# Shaping a nanobody against ribosomal protein L27

Target, 60S ribosomal protein L27: MGKVYKSGRVVIVLSGCYAGKKALVIKNMDEGSSDRSYEHALIAGIARYPRPVSRRMRPKVIERRCRIKPFVKLINLKHLMPTRYSVSDIPIEKSIVTKDCIKDPTKKRKARLHVKNVFEERYKSGKNRWFFEKLHF

Starting nanobody: EVQLVESGGGLVQPGGSLTLSCAASGFTIDDDSIAWYRQAPGKKRELVAGIGLGDIISYMDSVKGRFTISRDNAKNSVYLQMNSLRAEDTAVYYCATFLTRGGDGIEVWGQGTLVTVSS

Backbone model:
């Protein structure tokens, strides 16, 4: 049986400063935790989406337009809408992107840099194009 | 052709109720994520309510308890029951779905239906 909030599930954030942004579930904590009494998930998402590129653009222009600003957040499942879309083979290191990142600025910076690098490489490969597209507003 | 068509918008007084409908054609809504969004003038479009994977129903905090989203698979339609309407609910309401095709997603949006809450 596949879980709705499994690792790699694409979700849409419903509230907060990232409302409307797409994110991936990194780890589902559906039993709750010692410092949170409700179901939550560690997610990694896109705060600023990359711009479209074409093959006629020069390499430096392509590199600049492919930049992504990521976010990592621990969030209550009620603030997420799960989609059918999944990115199951993305190489995010779960030893780097952990819930401990949320409290520790140094770990958070390292986790965000890791996620940024992984997202940017996936975008450059042309895979998962919808995940990297801003919702039409 | 894949289409979503909204209906049911109108003028209503504060405290009133409306039911919005979203009819789908060219695809079946029973397995896909579908949601209502709204956009007030000068504001960003925001997700209001949705039915996600696994029939997980979600609401934005400000409408929780007042709005109810539902799906009728036989009519291939989604509804938004809006009760206890407030002036801040005034917006164009859109339904949208995110279909999967070839390992990627496709956005489908309706044309929108205007809801005005005014004395």
């Amino acid at each position: 049986m596949g879980k709705v909030y499994k690792s790699g599930r694409v979700v849409i954030v419903l509230s907060g400063c990232y409302a409307g942004k797409k994110a991936l579930v990194i780890k589902n904590m559906d039993e709750g935790s010692s410092d949170r009494s409700y179901e939550h998930a560690l997610i990694a998402g896109i705060a600023r989406y990359p711009r479209p590129v074409s093959r006629r653009m020069r390499p430096k222009v392509i590199e600049r337009r492919c930049r992504i600003k990521p976010f990592v957040k621990l969030i209550n499942l009620k603030h997420l809408m799960p989609t059918r879309y999944s990115v199951s083979d993305i190489p995010i290191e779960k030893s780097i992107v952990t819930k401990d990142c949320i409290k520790d600025p140094t770990k958070k910076r390292k986790a965000r840099l890791h996620v940024k690098n992984v997202f940017e490489e996936r975008y450059k490969s042309g895979k998962n194009r919808w995940f990297f597209e801003k919702l039409h507003f | 052709e894949v289409q979503l068509v909204e209906s049911g918008g109108g003028l209503v007084q504060p405290g009133g109720s409306l039911t919005l409908s979203c009819a789908a054609s060219g695809f079946t809504i029973d397995d896909d994520s579908i949601a209502w969004y709204r956009q007030a003038p000068g504001k960003k479009r925001e997700l209001v309510a949705g039915i996600g994977l696994g029939d997980i129903i979600s609401y934005m905090d400000s409408v929780k308890g007042r709005f109810t989203i539902s799906r009728d698979n036989a009519k291939n339609s989604v509804y938004l029951q809006m009760n206890s309407l407030r002036a801040e609910d005034t917006a164009v309401y859109y339904c949208a779905t995110f279909l999967t095709r070839g390992g990627d997603g496709i956005e489908v949006w309706g044309q929108g239906t205007l809801v005005t809450v005014s004395s």

The site on L27 includes a stretch from Met81 to Tyr85, the nearby Val4, Arg9, Ile12 and Leu14, and a C-terminal segment from Arg129 to Phe137. In the starting design, the nanobody's CDR1 and CDR2 loops meet the region around Met81 to Arg84, CDR3 reaches Tyr85 and the C-terminal segment, and framework residues gather around Phe137. Numbering runs sequentially along each chain and follows no antibody scheme.

All structures and binding outcomes here are computed predictions, not assay results. Each round makes one or more replacements in the running best, initially the starting nanobody, and is judged against it.

## CDR2 and the edge of CDR3

Round 1 tests Asp31Trp + Leu53Glu + Gly105Tyr + Glu107Met; its predicted classification is strongly affinity-reducing. Beforehand, binder Leu53 lies against target Val4, Arg9, Pro82, Thr83 and Arg84, and binder Glu107 hydrogen-bonds to target His136. The backbone of binder Asp31 bonds to target Arg84, while Gly105 makes little contact. The mutant yields no reliable model of the complex, and the loss cannot be assigned to any one replacement.

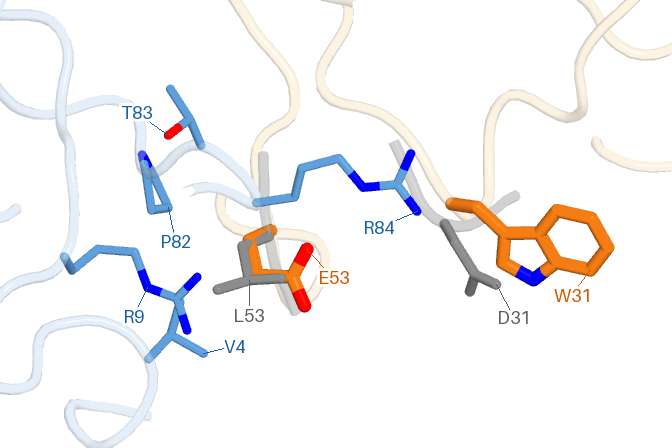
Leu53Glu and Asp31Trp near target Val4, Arg9, Pro82, Thr83 and Arg84, with old side chains gray, new ones orange and target residues blue. Only one of the repeated predictions is pictured each time, with dashes for its possible hydrogen bonds; the description keeps to bonds found in a majority of the models.

Round 2 makes Gly50Tyr in CDR2, and the computed result is weaker binding. The glycine only grazes target Met81, whereas the tyrosine contacts Leu14, Met81 and Pro82 and hydrogen-bonds to the Leu80 backbone. Although other contacts also appear, binder Leu47 loses target Met81, binder Ile56 loses Pro82, and the backbone hydrogen bond between binder Leu53 and Pro82 disappears. The ring seems to make room for itself at its neighbors' expense.

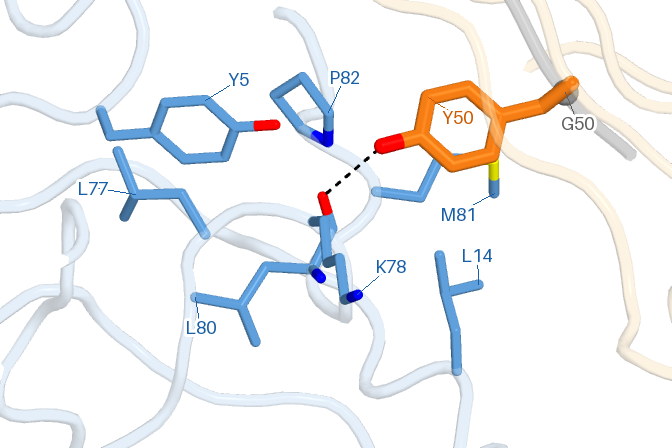
Gly50Tyr with target residues including Leu14, Leu80, Met81 and Pro82.

In round 3, I'd call Gly52Asp a heavy loser for predicted binding. This CDR2 glycine sits just within reach of target Met81 and Pro82, and the mutant cannot be placed on the target with confidence. A plausible reading is that there is little room for a side chain here, and that these nonpolar neighbors offer nothing to a carboxylate.

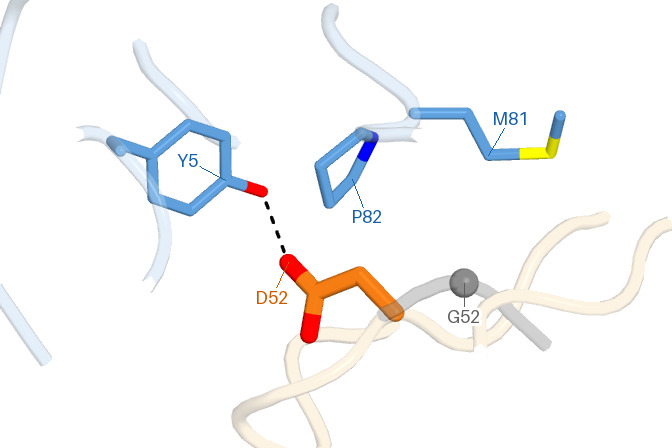
Gly52Asp beside target Tyr5, Met81 and Pro82.

Round 4 turns to CDR3 with Gly105Ala, classified as about affinity-neutral in the prediction. The glycine skims target Tyr85 and Trp130; alanine rests against both, and its backbone hydrogen-bonds to Tyr85. A methyl group apparently fits beside these rings, but the added contacts bring no clear benefit, so the glycine stays.

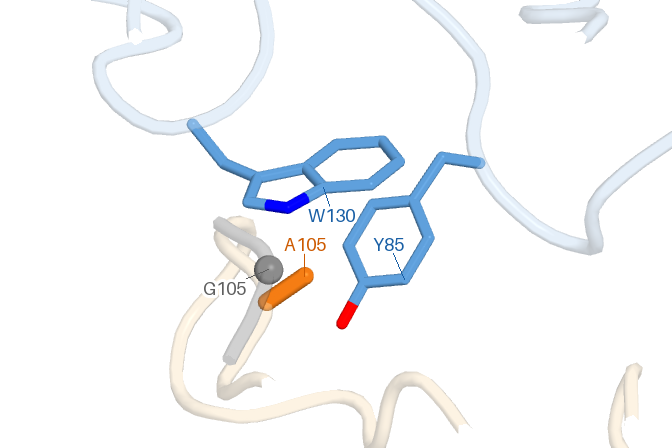
Gly105Ala beside target Tyr85 and Trp130.

Computed for Ile51Tyr in round 5: essentially unaltered binding. Both residues at this CDR2 position make only marginal contact with target Met81, which probably explains why so different a side chain matters so little. The replacement is not kept.

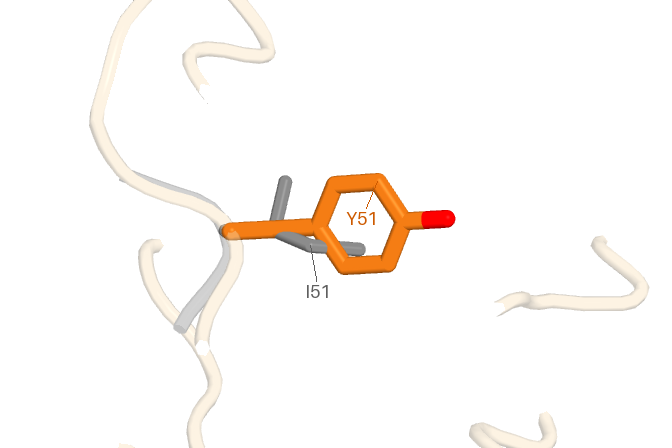
Ile51Tyr, with no target residue close enough to be drawn.

Round 6 brings Leu53Lys, which I'd call a predicted loser for binding. Of leucine's contacts with target Val4, Arg9, Pro82, Thr83 and Arg84, lysine retains only Val4, and the backbone bond to Pro82 is lost. Nearby contacts shift too: binder Ser33 gains target Met81 and Pro82, while binder Asp31 loses its bond to Arg84. A positive charge is probably unwelcome beside the target's arginines.

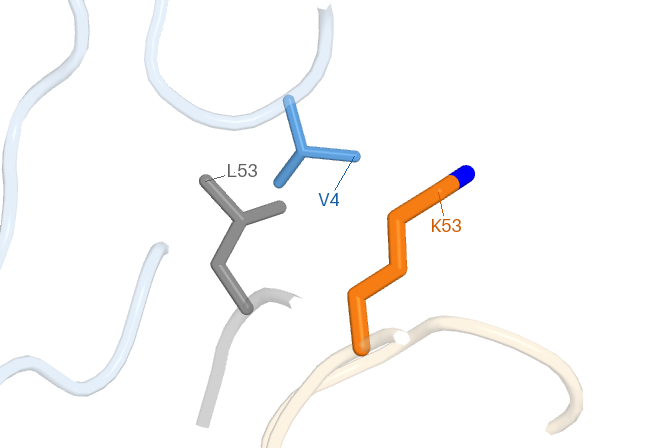
Leu53Lys near target Val4, with the old binder laid onto the new pose.

The mutant in round 7 is Gly105Asp, and its predicted classification is affinity-reducing. No dependable structure shows what replaces glycine's light contact with target Tyr85 and Trp130. Since alanine is tolerated, the cost may come from putting a negative charge against this aromatic surface.

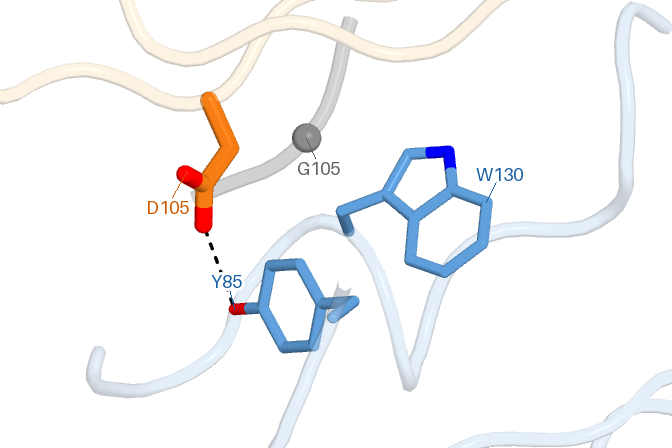
Gly105Asp beside target Tyr85 and Trp130.

For Ile51Leu in round 8, computed binding is about the same. Leucine, like isoleucine, scarcely reaches target Met81. Elsewhere, binder Ser58 gains contact with target Leu14 and binder Phe98 with Met81, to no evident advantage. Taken with the tyrosine result, this suggests that side chain 51 contributes little to recognition, and isoleucine stays.

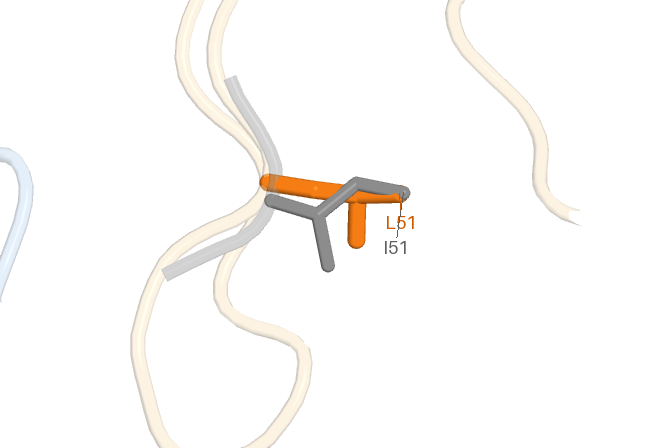
Ile51Leu, with no target residue near enough to appear.

In round 9, I'd rate Gly52Phe a loser by a wide margin for modelled binding. The complex is too uncertain to give new contacts. Phenylalanine should suit target Met81 and Pro82 chemically, yet it suffers a large loss just as aspartate does. That points to a lack of space, or to a backbone shape that needs glycine, more than to charge.

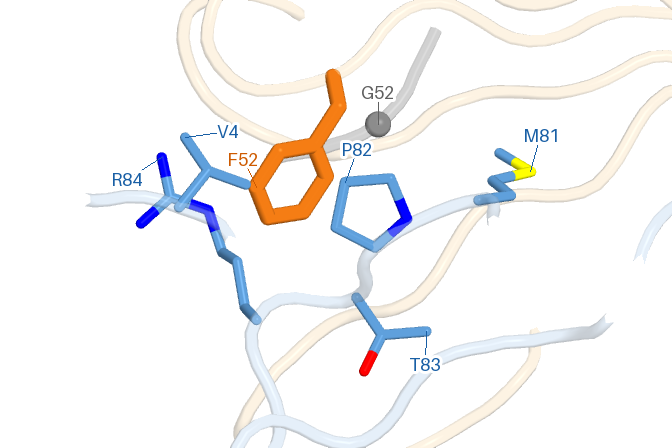
Gly52Phe with target Val4, Met81, Pro82, Thr83 and Arg84.

Round 10 tests Leu53Asp; the prediction classes it as affinity-reducing. Aspartate keeps the backbone bond to target Pro82 and forms salt bridges with Arg9 and Arg84, but gives up leucine's close packing against Arg9 and Pro82. Farther off, binder Asp104 loses its packing against target Arg129, and binder Glu107 its bond to the His136 backbone. With either charge faring worse at position 53, nonpolar coverage seems more valuable here than salt bridges, which must repay the cost of shedding water.

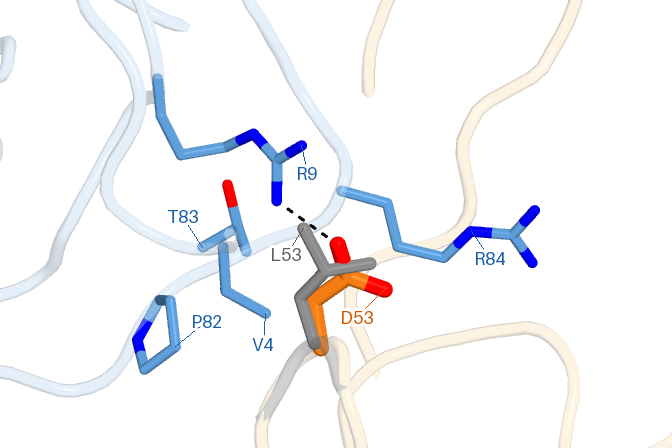
Leu53Asp among target Val4, Arg9, Pro82, Thr83 and Arg84.

## The loops around target Met81 and Pro82

Round 11 combines Asp31Trp + Ser33Gln + Gly52Lys + Ser58Gly, and computed binding is much weaker. In the running best, binder Asp31 hydrogen-bonds to target Arg84 and binder Ser58 to the backbone of target Leu80, while Ser33 and Gly52 brush the target around Pro82. The mutant has no trustworthy bound arrangement. Losing Gly52 could be enough, given the single replacements there, but this round does not isolate it.

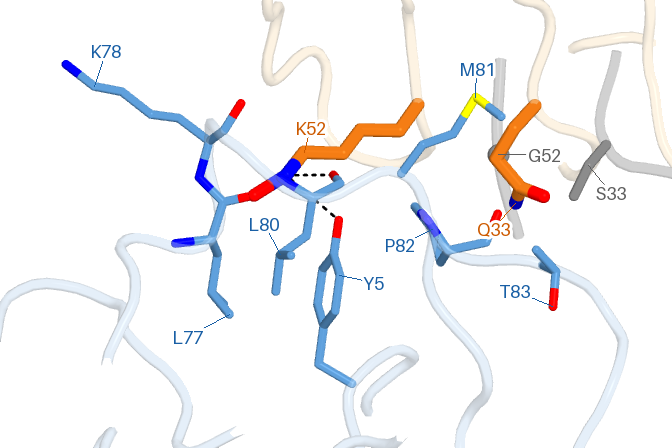
Gly52Lys and Ser33Gln with target residues including Leu80, Met81, Pro82 and Thr83.

In round 12, I'd call Ser33Asp + Gly52Ile + Ser58Gly + Phe98Pro a severe loser for predicted binding. Again the new contacts cannot be established. Besides changing Gly52 and both serines, this set removes the CDR3 ring that lies against target Ile12, Trp130 and Leu135, and proline may distort the backbone. Any of these could contribute. The starting nanobody remains the running best.

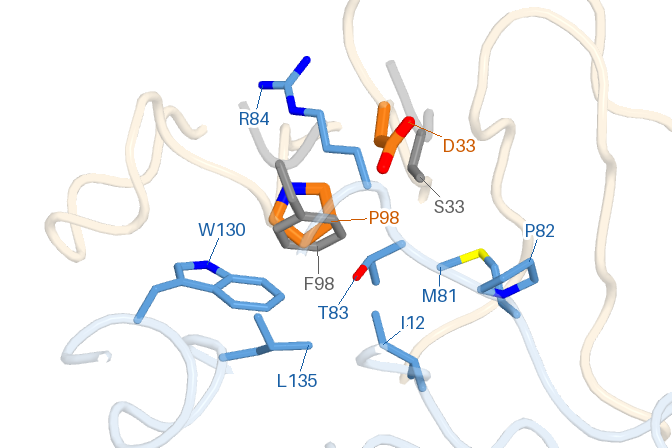
Phe98Pro and Ser33Asp with target residues including Ile12, Met81, Trp130 and Leu135.

## CDR3 and the target's C-terminal segment

Round 13 tests Asp104His; its predicted classification is strongly affinity-enhancing. The aspartate hydrogen-bonds to target Tyr85 and to the backbone of Arg129 and Trp130. Histidine instead lies against Arg129 and hydrogen-bonds to it and to Glu133. Its ring can both donate and accept hydrogen bonds, which may suit this mixed-charge patch better than a carboxylate that Glu133 would repel.

The effects spread beyond the replaced residue. Binder Phe98 gains contact with target Tyr85, and the backbone of binder Thr100 bonds to that same tyrosine. Some contacts lapse, including the bond from binder Asp31 to target Arg84. The Asp104His design becomes the running best.

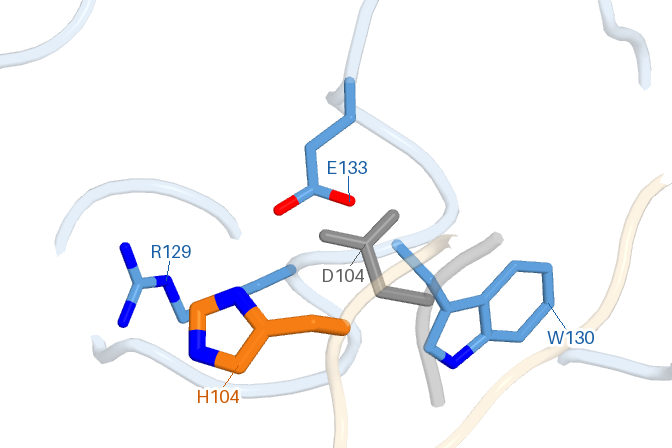
Asp104His near target Arg129, Trp130 and Glu133, with the old binder laid onto the new pose.

## CDR1 and its neighboring loops

Computed for Ser33Leu in round 14: tighter binding. In the running best, binder Ser33 touches target Met81 and Thr83 and hydrogen-bonds to the Pro82 backbone. Leucine gives up that bond and the Thr83 contact to lie against Ile12 and Met81, while binder Ala35 loses touch with Met81. Covering these hydrophobic side chains appears to be worth more than the polar bond. Leu33 is carried forward with His104.

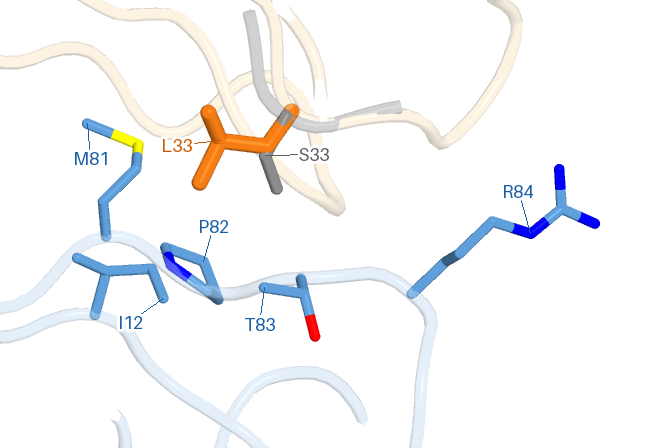
Ser33Leu with target Ile12, Met81, Pro82, Thr83 and Arg84.

In round 15, I'd call Asp32Leu + Leu53Tyr + Thr100Ile + Gly105Leu a winner for predicted binding. Binder Leu32 rests against target Arg84 in place of a salt bridge. Binder Tyr53 keeps leucine's partners and the backbone bond to target Pro82. Likewise, binder Ile100 preserves threonine's contacts with target Tyr85 and Trp130, including the backbone bond to Tyr85.

Binder position 105, whose backbone already bonds to target Glu133 in the running best, now also contacts Lys22, Trp130, Glu133 and Leu135 as a leucine. Elsewhere, binder Asp30 gains a backbone bond to target Arg84, binder Ala96 reaches Phe137, and binder Phe98 trades Trp130 for Ile12. Broader nonpolar contact is a reasonable explanation, though no single replacement can take the credit. All four are kept.

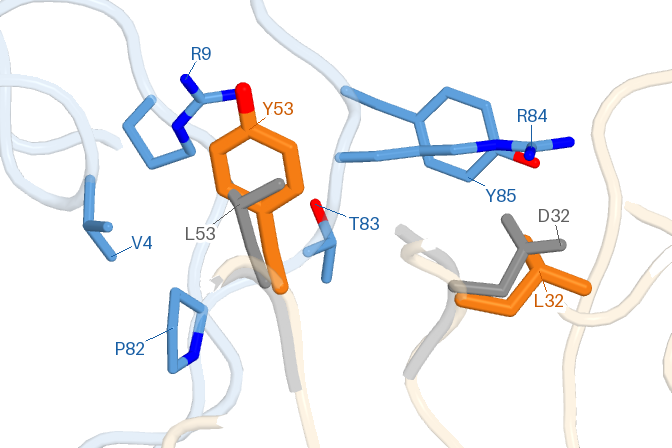
Leu53Tyr and Asp32Leu with target Val4, Arg9, Pro82, Thr83, Arg84 and Tyr85.

## The whole interface

The best design overall carries Asp32Leu + Ser33Leu + Leu53Tyr + Thr100Ile + Asp104His + Gly105Leu. It is predicted to bind far better than the starting nanobody, and its interface is modelled with confidence.

Its sequence: EVQLVESGGGLVQPGGSLTLSCAASGFTIDDLLIAWYRQAPGKKRELVAGIGYGDIISYMDSVKGRFTISRDNAKNSVYLQMNSLRAEDTAVYYCATFLIRGGHLIEVWGQGTLVTVSS

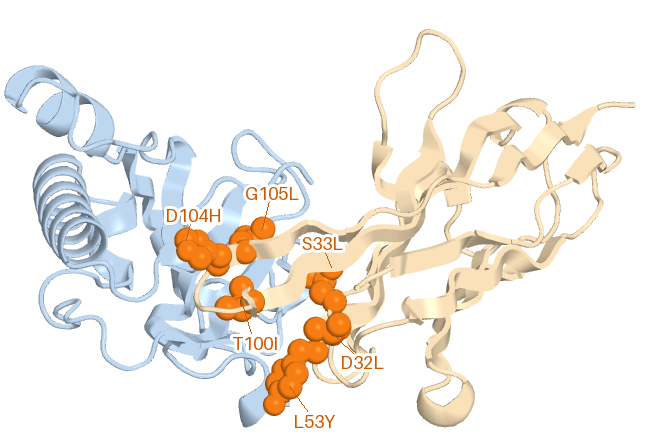
The whole final complex, with the target pale blue, the binder pale orange and the side chains that differ from the start as orange spheres.

Against L27, the predictions favor a largely nonpolar binding surface secured by backbone hydrogen bonds, with a few well-placed polar side chains. The clearest preferences, each isolated by a single replacement, are histidine at binder position 104, facing target Arg129 and Glu133, and leucine at 33, over target Ile12 and Met81. Position 53 suits a large uncharged residue, leucine or tyrosine, spanning target Val4, Arg9 and Pro82 to Arg84. Aliphatic side chains at 32, 100 and 105 are favored as part of a group.

Several retained residues also carry the modelled interface, although none is tested alone. Binder Phe98 reaches target Ile12, Tyr85, Leu135 and Phe137, framework Tyr37 and Trp109 set their rings against Phe137, and binder Glu107 hydrogen-bonds to target His136.

The predictions favor keeping glycine at binder positions 50 and 52 and show no gain from the changes at 51. They disfavor charge of either sign at 53 and, at least in the starting design, aspartate at 105. They also argue against choosing a side chain merely because it adds a contact or salt bridge, when existing packing around target Met81 and Pro82 is lost in exchange.